# Designing an antibody Fv against a LysR substrate-binding domain-containing protein

Target, a LysR substrate-binding domain-containing protein from Rhodobacterales: MSVEKVIDISISSNFHEFIPSAILRLQYIFPNIKIEVTAEGLTAFGTLEADVPKFEREVIYQIYREKIFHETLPLRQSLYQMLAL

Starting Fv, numbered sequentially along each chain: VH: QVQLQQSGPGLVKPSQTLSLTCGISGDSVSDGYITYNWLRQSPSRGLEWLGRTYPGIIEGNDYAVSMKSRITINPDTSRNQFSLQLNSVTPEDTAVYYCARRAHSLDEDEEELVEVWGRGTLVTVSS VL: QSVLTQPPSASGTPGQRVTISCSGSSSNFGSDYLNWYQQVPGKPPKLLIYYASSRASGVSDRFSGSKSGTSASLAISGLQSEDEADYYCEAQESNSVYYVFGGGTKLTVL

Predicted structure:
């Protein structure tokens, strides 16, 4: 089986900080796709049987998940303190 | 609720550029996988997806292979709209043109697709 | 781009169940993205079913969808006169981000 470039995804720079954490989860979800970080975002490699549209949606979903987790951290920490941790 | 308003001329001469604008109004939904699309419908070709642009995380546009050499989609976030330009039109480009917003839910427990379509604009290419 | 195949027409009488088929290649049906649209004359397409079997908000449970292999079906139970419309399937190819539509099926309610 040849390994081919599946997709290049160019990601806005203000989301780049979330890419490494998103890749950890993406490697679990898509074990047959290799993901490389690029200056503009990421590139994925895999077999032609991969569901590319689903992979693209999942990349975006996982990046937003990491952003939301990061942005809600102060609130979650404050809530834990209110509940007498 | 999101609404789309289309505008642009209904008659274009062969070899000219077709230009359409889609305005976006109403409350925007949350961040996520959202695309702004242009499509068209004609008796000879049926429904065709032409291309899309992204409002946030993804840079760049995607265009149908058959359209890549002639099409440009331009977002204009300052005016809350996006446009279609199709160069070098022929009578085969006569169609009703639609803009559409496709939003995929971020809720992991329940994936949802919500679509909003413009009313359509009939564009006739004729000398 | 490939075109999904639908019968050009279908018909039924009020109260019947009607199915409309959509067939394509393995690349068309390798993705989970498979939608159905209803189009009444003079209006834009309206999303009925997304991801093969999920109903869009506000769509009657008389509409259902399924997908198997390289074929998909839209079923309409309890057929009503307002169901007379054109119906389109849409897929996303598994190795691309492009959308493709079926040729449409004109449903007549007799």
């Amino acid at each position: 089986m040849s390994v081919e470039k599946v997709i290049d995804i160019s990601i806005s720079s203000n989301f780049h900080e979330f890419i490494p954490s998103a890749i950890l989860r993406l490697q679990y979800i898509f074990p047959n796709i290799k993901i490389e970080v690029t200056a503009e975002g990421l590139t994925a490699f895999g077999t032609l049987e991969a569901d590319v549209p689903k992979f693209e949606r999942e990349v975006i979903y996982q990046i937003y998940r990491e952003k939301i987790f990061h942005e809600t951290l102060p609130l979650r920490q404050s809530l834990y303190q209110m509940l007498a941790l | 609720q999101v609404q789309l308003q289309q505008s642009g001329p209904g008659l274009v001469k062969p070899s000219q550029t077709l230009s359409l604008t889609c305005g976006i109004s109403g409350d925007s939904v949350s961040d996520g996988y959202i695309t702004y699309n242009w499509l068209r419908q004609s008796p000879s070709r049926g429904l065709e997806w032409l291309g899309r642009t992204y409002p946030g995380i993804i840079e760049g546009n995607d265009y149908a292979v058959s359209m890549k050499s002639r099409i440009t989609i331009n977002p204009d976030t300052s005016r809350n709209q996006f446009s279609l330009q199709l160069n070098s039109v022929t009578p085969e480009d006569t169609a009703v043109y639609y803009c559409a917003r496709r939003a995929h839910s971020l809720d992991e427990d329940e994936e949802e697709l919500v679509e909003v379509w413009g009313r359509g604009t009939l564009v006739t290419v004729s000398s | 781009q490939s075109v999904l195949t639908q019968p050009p027409s279908a018909s039924g009488t009020p109260g019947q169940r009607v199915t409309i088929s959509c067939s394509g290649s393995s690349s068309n049906f390798g993705s989970d993205y498979l939608n159905w649209y209803q189009q009444v004359p003079g209006k834009p397409p309206k999303l009925l079913i997304y991801y093969a079997s999920s109903r869009a908000s506000g769509v009657s449970d008389r509409f259902s969808g399924s997908k198997s292999g390289t074929s998909a079906s839209l079923a309409i139970s309890g057929l009503q006169s307002e169901d007379e419309a054109d119906y389109y399937c849409e897929a996303q190819e598994s190795n691309s981000v492009y959308y493709v539509f079926g040729g449409g099926t004109k449903l007549t309610v007799l």

All structures and effects on binding are computed rather than measured.

## The heavy- and light-chain loops facing the helices

Q: VH G32 grazes target I60 and Y64, while VH I58 rests against target I9, E56 and I60. What happens to binding with VH G32W/I58F?

A: Predicted binding gets much weaker, so the starting design remains the running best. No reliable complex emerges; the larger rings may not fit beside the helix.

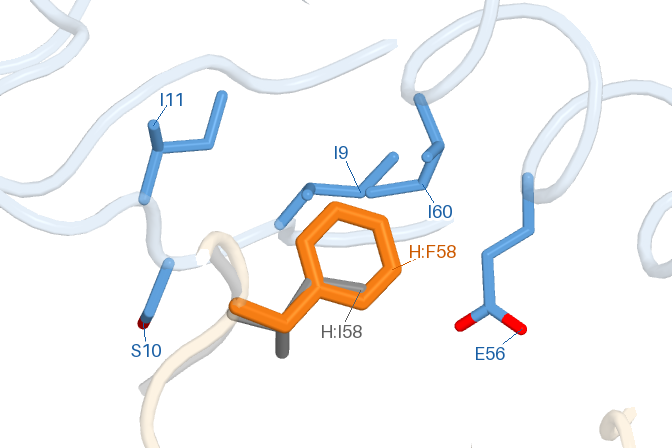
VH I58F near target I9, E56 and I60, with the old side chain gray, the new one orange and target residues blue. Here and below, any dashes link polar atoms that lie close in one sampled model; some don't hold up in repeat predictions, and the text doesn't count them.

Q: VL S31 and the VL D32 backbone hydrogen-bond to target D51, and VL D32 salt-bridges target R57. What does VL S31W/D32K do to binding?

A: It greatly impairs predicted binding and is dropped. The pose is uncertain, but lysine would replace an attraction to target R57 with repulsion.

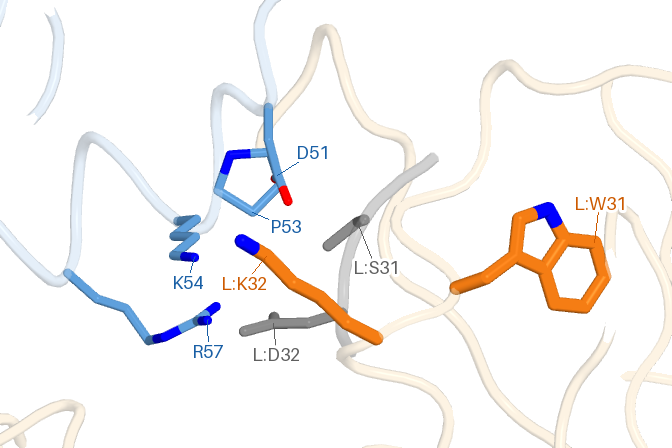
VL S31W/D32K overlaid on the earlier pose, near target D51 and R57.

Q: VH G32 skims target I60 and Y64, VH Y54 skims target E56, and VH E108 salt-bridges target R65. Briefly: VH G32Y/Y54D/E108G and binding?

A: Much worse in prediction, with no dependable pose. Crowding, an acid near target E56 or the missing salt bridge could each contribute.

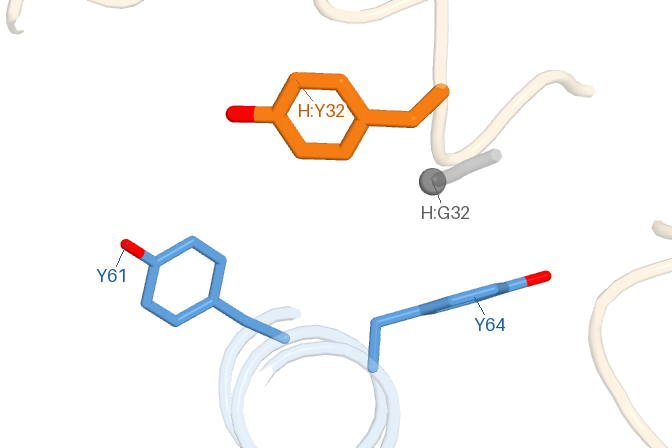
VH G32Y overlaid on the earlier pose, near target Y61 and Y64.

## The flanks around target P53 and R65

Q: VH E108 pairs with target R65, VL Q92 leans on target P53, and VL S94 shares a backbone hydrogen bond with target V52. VH E108G with VL Q92E/S94G: keep, cut, or indifferent?

A: Cut; predicted binding worsens sharply. The binder cannot be placed reliably, and the glycines may loosen both CDR3 loops.

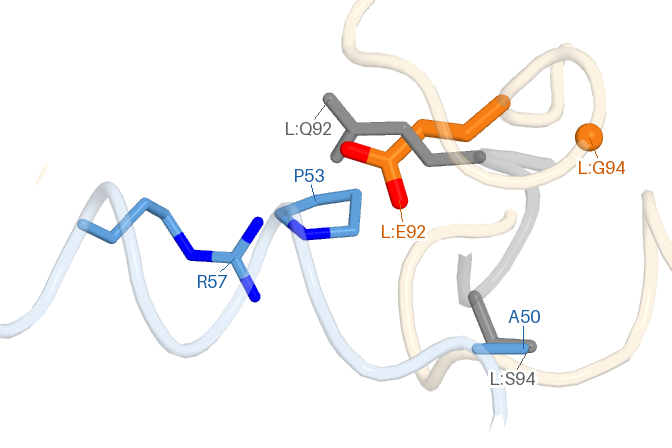
VL Q92E/S94G near target A50, P53 and R57.

Q: VL S31 hydrogen-bonds to target D51, and VL Y51 lies against target R57. Does VL S31A/Y51L disrupt association?

A: Yes, modelled association is severely disrupted, leaving no trustworthy pose. Alanine lacks the hydroxyl, and leucine probably suits arginine less than an aromatic ring does.

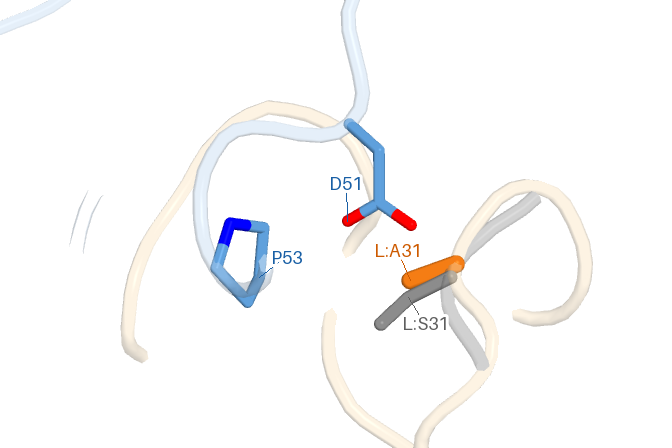
VL S31A overlaid on the earlier pose, near target D51 and P53.

Q: VH E108 pairs with target R65, and VL S94 bonds to the target V52 backbone. Does VH E108M with VL S94I give the target a stronger partner than the running best?

A: No, a far weaker one is predicted, without a settled pose. Methionine cannot form the salt bridge, and branched isoleucine may disturb the backbone pairing.

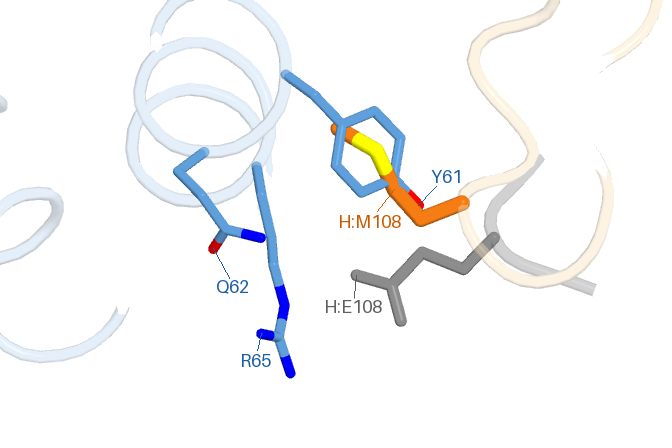
VH E108M overlaid on the earlier pose, near target Y61, Q62 and R65.

Q: VH Y33 hydrogen-bonds to target E56 and covers target R57 and I60; VL S94 pairs with target V52. What happens to binding with VH Y33N and VL S94F?

A: Computed binding gets much weaker. The geometry is unresolved, but asparagine is probably too small to replace the ring.

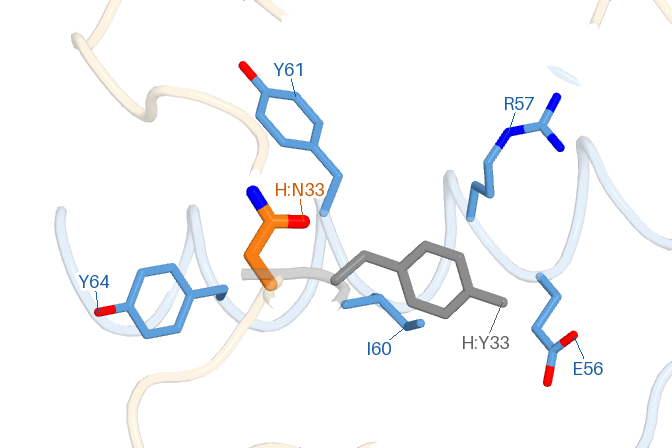
VH Y33N near target E56, R57 and I60.

Q: VL Q92 rests on target P53, while VL N95 contacts target L48 and hydrogen-bonds to its backbone. What does VL Q92I/N95V do to binding?

A: It badly impairs predicted binding. No convincing complex forms; valine's inability to make that hydrogen bond may contribute.

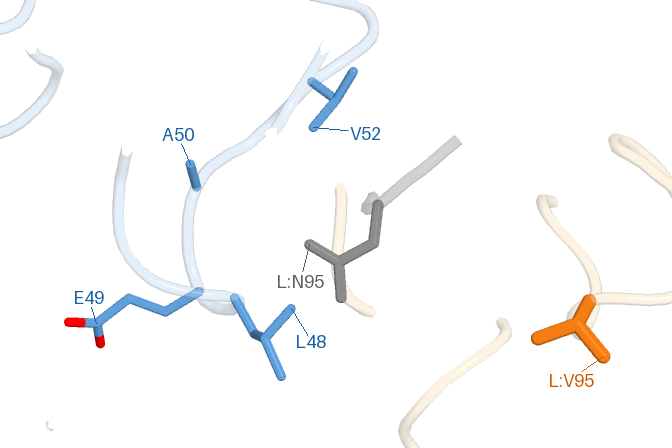
VL N95V overlaid on the earlier pose, near target L48, A50 and V52.

## The target strand and neighboring helix

Q: VH E59 pairs backbones with target S10 and touches target S12. VL Q92 meets target P53, and VL V97 grazes target I7, V52 and E56. Briefly: VH E59L with VL Q92E/V97F and binding?

A: Greatly impaired in prediction. Without a reliable pose, contacts cannot explain why.

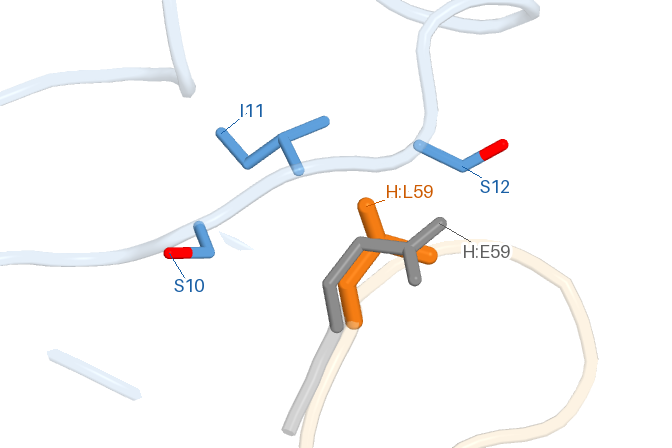
VH E59L near target S10, I11 and S12.

Q: VH E59 lies along target S10 and S12, VH E110 has no stable contact, and VH E111 brushes target R57. VH E59V/E110P/E111Y: keep, cut, or indifferent?

A: Keep; predicted binding improves, making this the running best. VH V59 retains the backbone bond and adds packing against target S10, while VH Y111 settles against target R57, though some contacts elsewhere disappear. Valine's preference for strands and tyrosine's fit against arginine may both help, but this round isolates no swap.

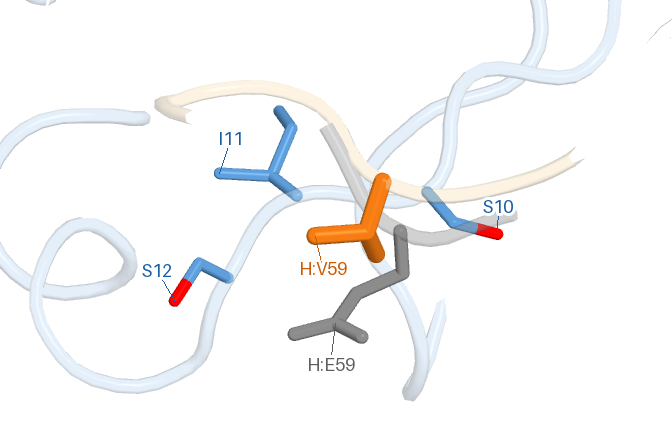
VH E59V near target S10, I11 and S12.

Q: VL G30 grazes target D51, and VL V97 grazes target I7, V52 and E56. Does VL G30R/V97N disrupt association?

A: Yes, predicted association is strongly disrupted. VL R30 only skims target L48 through D51, while VL N97 hydrogen-bonds to target E56. That bond may not repay placing a polar group among partly nonpolar neighbors.

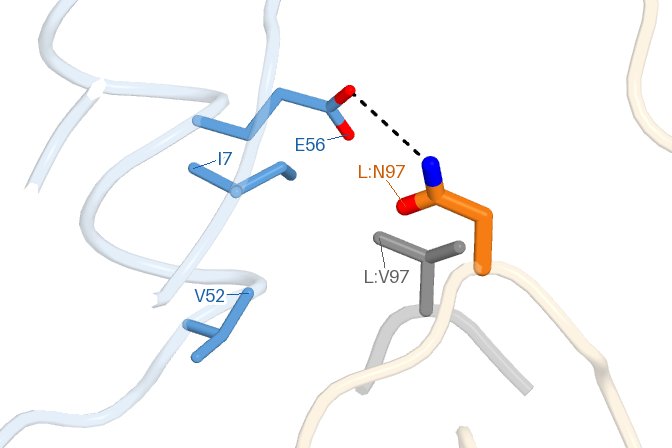
VL V97N near target I7, V52 and E56.

Q: VH I58 sits against target I9, E56 and I60, VH L106 against target Y61 and Y64, and VL V97 near target I7, V52 and E56. Does VH I58W/L106I with VL V97Q make a stronger partner than the running best?

A: No, a far weaker one is predicted, with no credible pose. Like phenylalanine earlier, tryptophan may be too bulky between strand and helix.

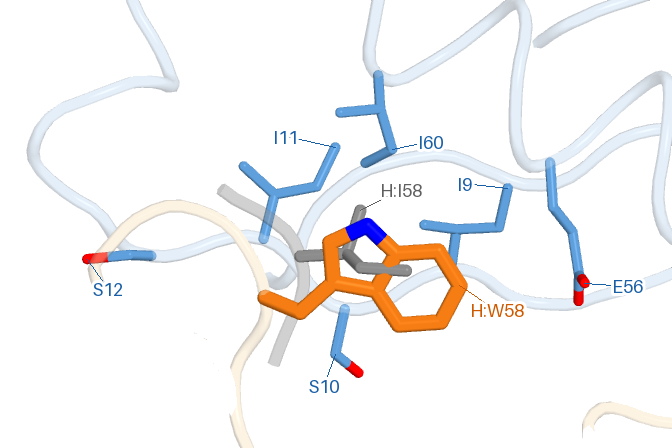
VH I58W near target I9, E56 and I60.

## The light-chain rim and CDR-H2

Q: VL S31 now only brushes target D51, P53 and R57, and VL S96 brushes target V52 and P53. What happens to binding with VL S31F/S96R?

A: Predicted binding gets weaker, so neither swap stays. VL F31 finds no lasting contact, and VL R96 keeps the same faint ones, suggesting added bulk without useful packing.

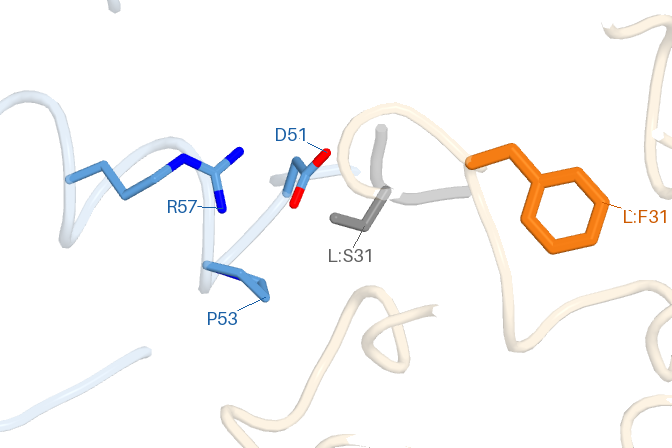
VL S31F near target D51, P53 and R57.

Q: VH Y54 lightly contacts target E56, and VL N95 now just skims target L48, A50 and V52. What does VH Y54Q with VL N95S do to binding?

A: It enhances predicted binding, and both swaps join the running best. VH Q54 hydrogen-bonds to target E56, while VL S95 grazes target V6, A50 and V52. The flexible amide may reach the acid more easily, though either swap could be responsible.

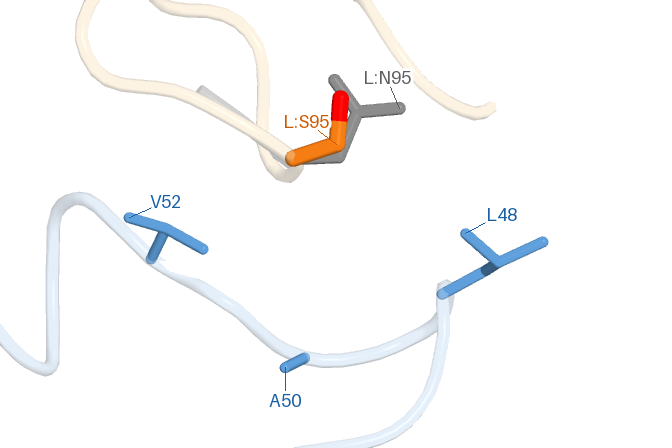
VL N95S near target L48, A50 and V52.

## The heavy chain across helix and strand

Q: Neither VH G32 nor VH I34 holds a steady target contact in the running best. Briefly: VH G32P/I34V and binding?

A: Improved in prediction, and both swaps carry forward. VH P32 nestles against target Y64, while VH V34 makes no lasting contact. Proline's packing and rigidity may outweigh losing the VH D31 salt bridge to target K67 and the VH Y33 and Q54 hydrogen bonds to target E56.

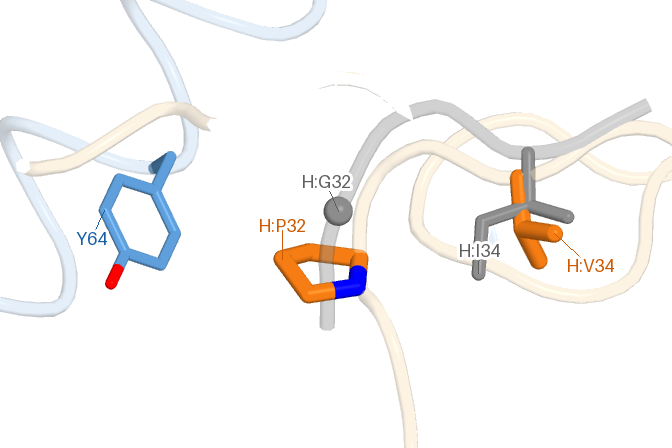
VH G32P/I34V with target Y64.

Q: VH Q54 now grazes target E56 and I60, VH V59 lies along target S10, I11 and S12, and VL S95 skims target V52. VH Q54L/V59K with VL S95N: keep, cut, or indifferent?

A: Cut; predicted binding worsens greatly, despite some new contacts elsewhere. VH L54 loses touch, and VL N95 stays peripheral. VH K59 keeps the backbone bond but rests only on target S12, so reduced strand packing may contribute.

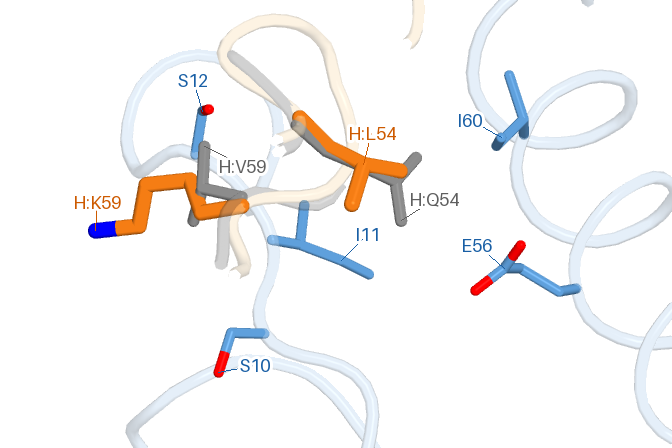
VH Q54L/V59K near target S10, S12, E56 and I60.

Q: VH V59 covers target S10 through S12, VH Y111 now only brushes target R57, and VH L113 has no stable contact. Does VH V59Q/Y111E/L113Y disrupt association?

A: Yes, computed association is severely disrupted. VH Q59 keeps the backbone bond but, like lysine, loses packing on target S10 and I11. Neither VH E111 nor Y113 engages. VH I57 also leaves target I60, and VH L106 leaves target Y64, suggesting a poorer fit overall.

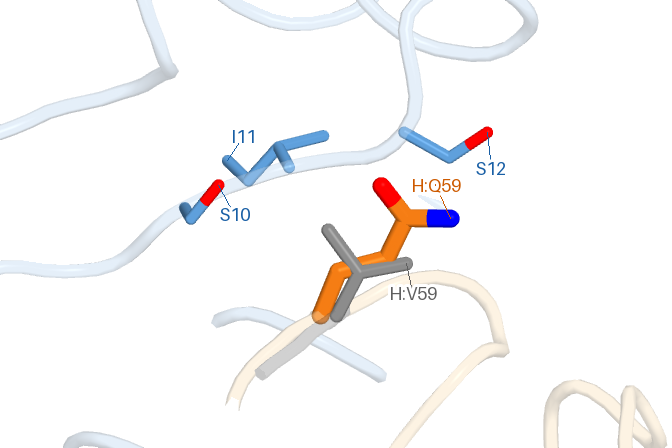
VH V59Q near target S10, I11 and S12.

## The light chain around target R57

Q: VL Y51 rests on target R57, VL E93 grazes target P53, and VL V97 grazes target I7, V52 and E56. Does VL Y51D/E93L/V97N give the target a stronger partner than the running best?

A: No, a far weaker one is predicted. VL D51 and L93 make no steady contact, and the VL D32 salt bridge to target R57 disappears. VL N97 again bonds to target E56, apparently too little to compensate.

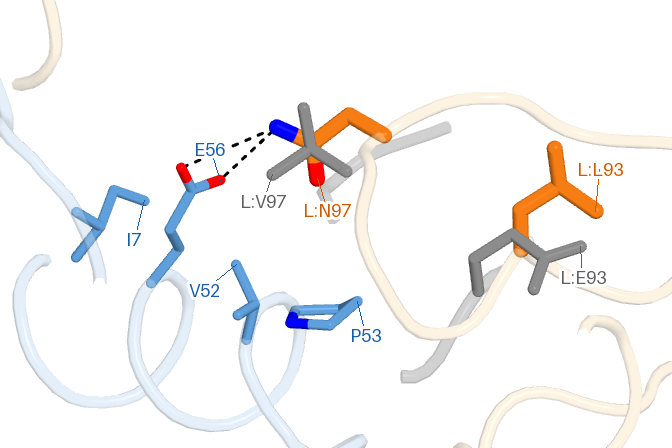
VL E93L/V97N near target I7, V52, P53 and E56.

## The whole interface

The overall best comes from round 15 and is predicted to bind far better than the start. It carries VH G32P/I34V/Y54Q/E59V/E110P/E111Y and VL N95S.

Final Fv: VH: QVQLQQSGPGLVKPSQTLSLTCGISGDSVSDPYVTYNWLRQSPSRGLEWLGRTQPGIIVGNDYAVSMKSRITINPDTSRNQFSLQLNSVTPEDTAVYYCARRAHSLDEDPYELVEVWGRGTLVTVSS VL: QSVLTQPPSASGTPGQRVTISCSGSSSNFGSDYLNWYQQVPGKPPKLLIYYASSRASGVSDRFSGSKSGTSASLAISGLQSEDEADYYCEAQESSSVYYVFGGGTKLTVL

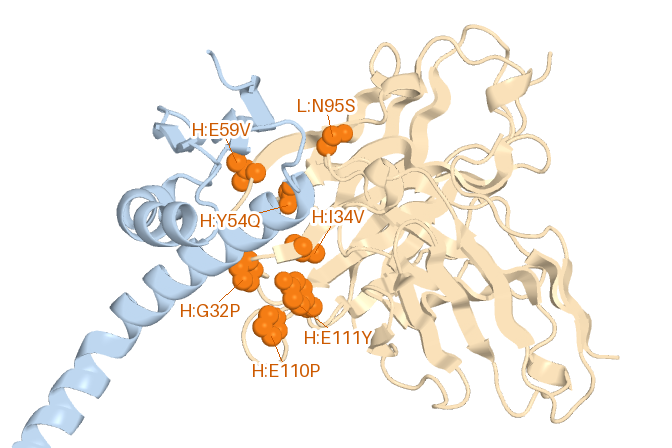
The final complex, with the target pale blue, the binder pale orange and side chains that differ from the start as orange spheres.

The predictions favor backbone pairing supported by compact nonpolar side chains. VH I57 and V59 pair with target S12 and S10, while VH I57 and I58 pack between strand and helix. VH P32, aromatic Y33 and aliphatic L106 together cover target I60, Y61 and Y64, and VH D107 hydrogen-bonds to target Y64.

They also favor complementary charges: VH R52 for target E56, and VL D32 for target R57, with the VL Y51 ring alongside. Small VL S31 and polar VL Q92 meet target P53, and VL S94 pairs backbones with target V52.

The predictions disfavor large rings at VH 32, VH 58 and VL 31, long polar side chains at VH 59, and replacing VL D32, Y51, Q92, S94 or V97. Every round combines swaps, so these preferences remain inferences. An extra hydrogen bond is a poor guide here: predicted gains come both with and without one.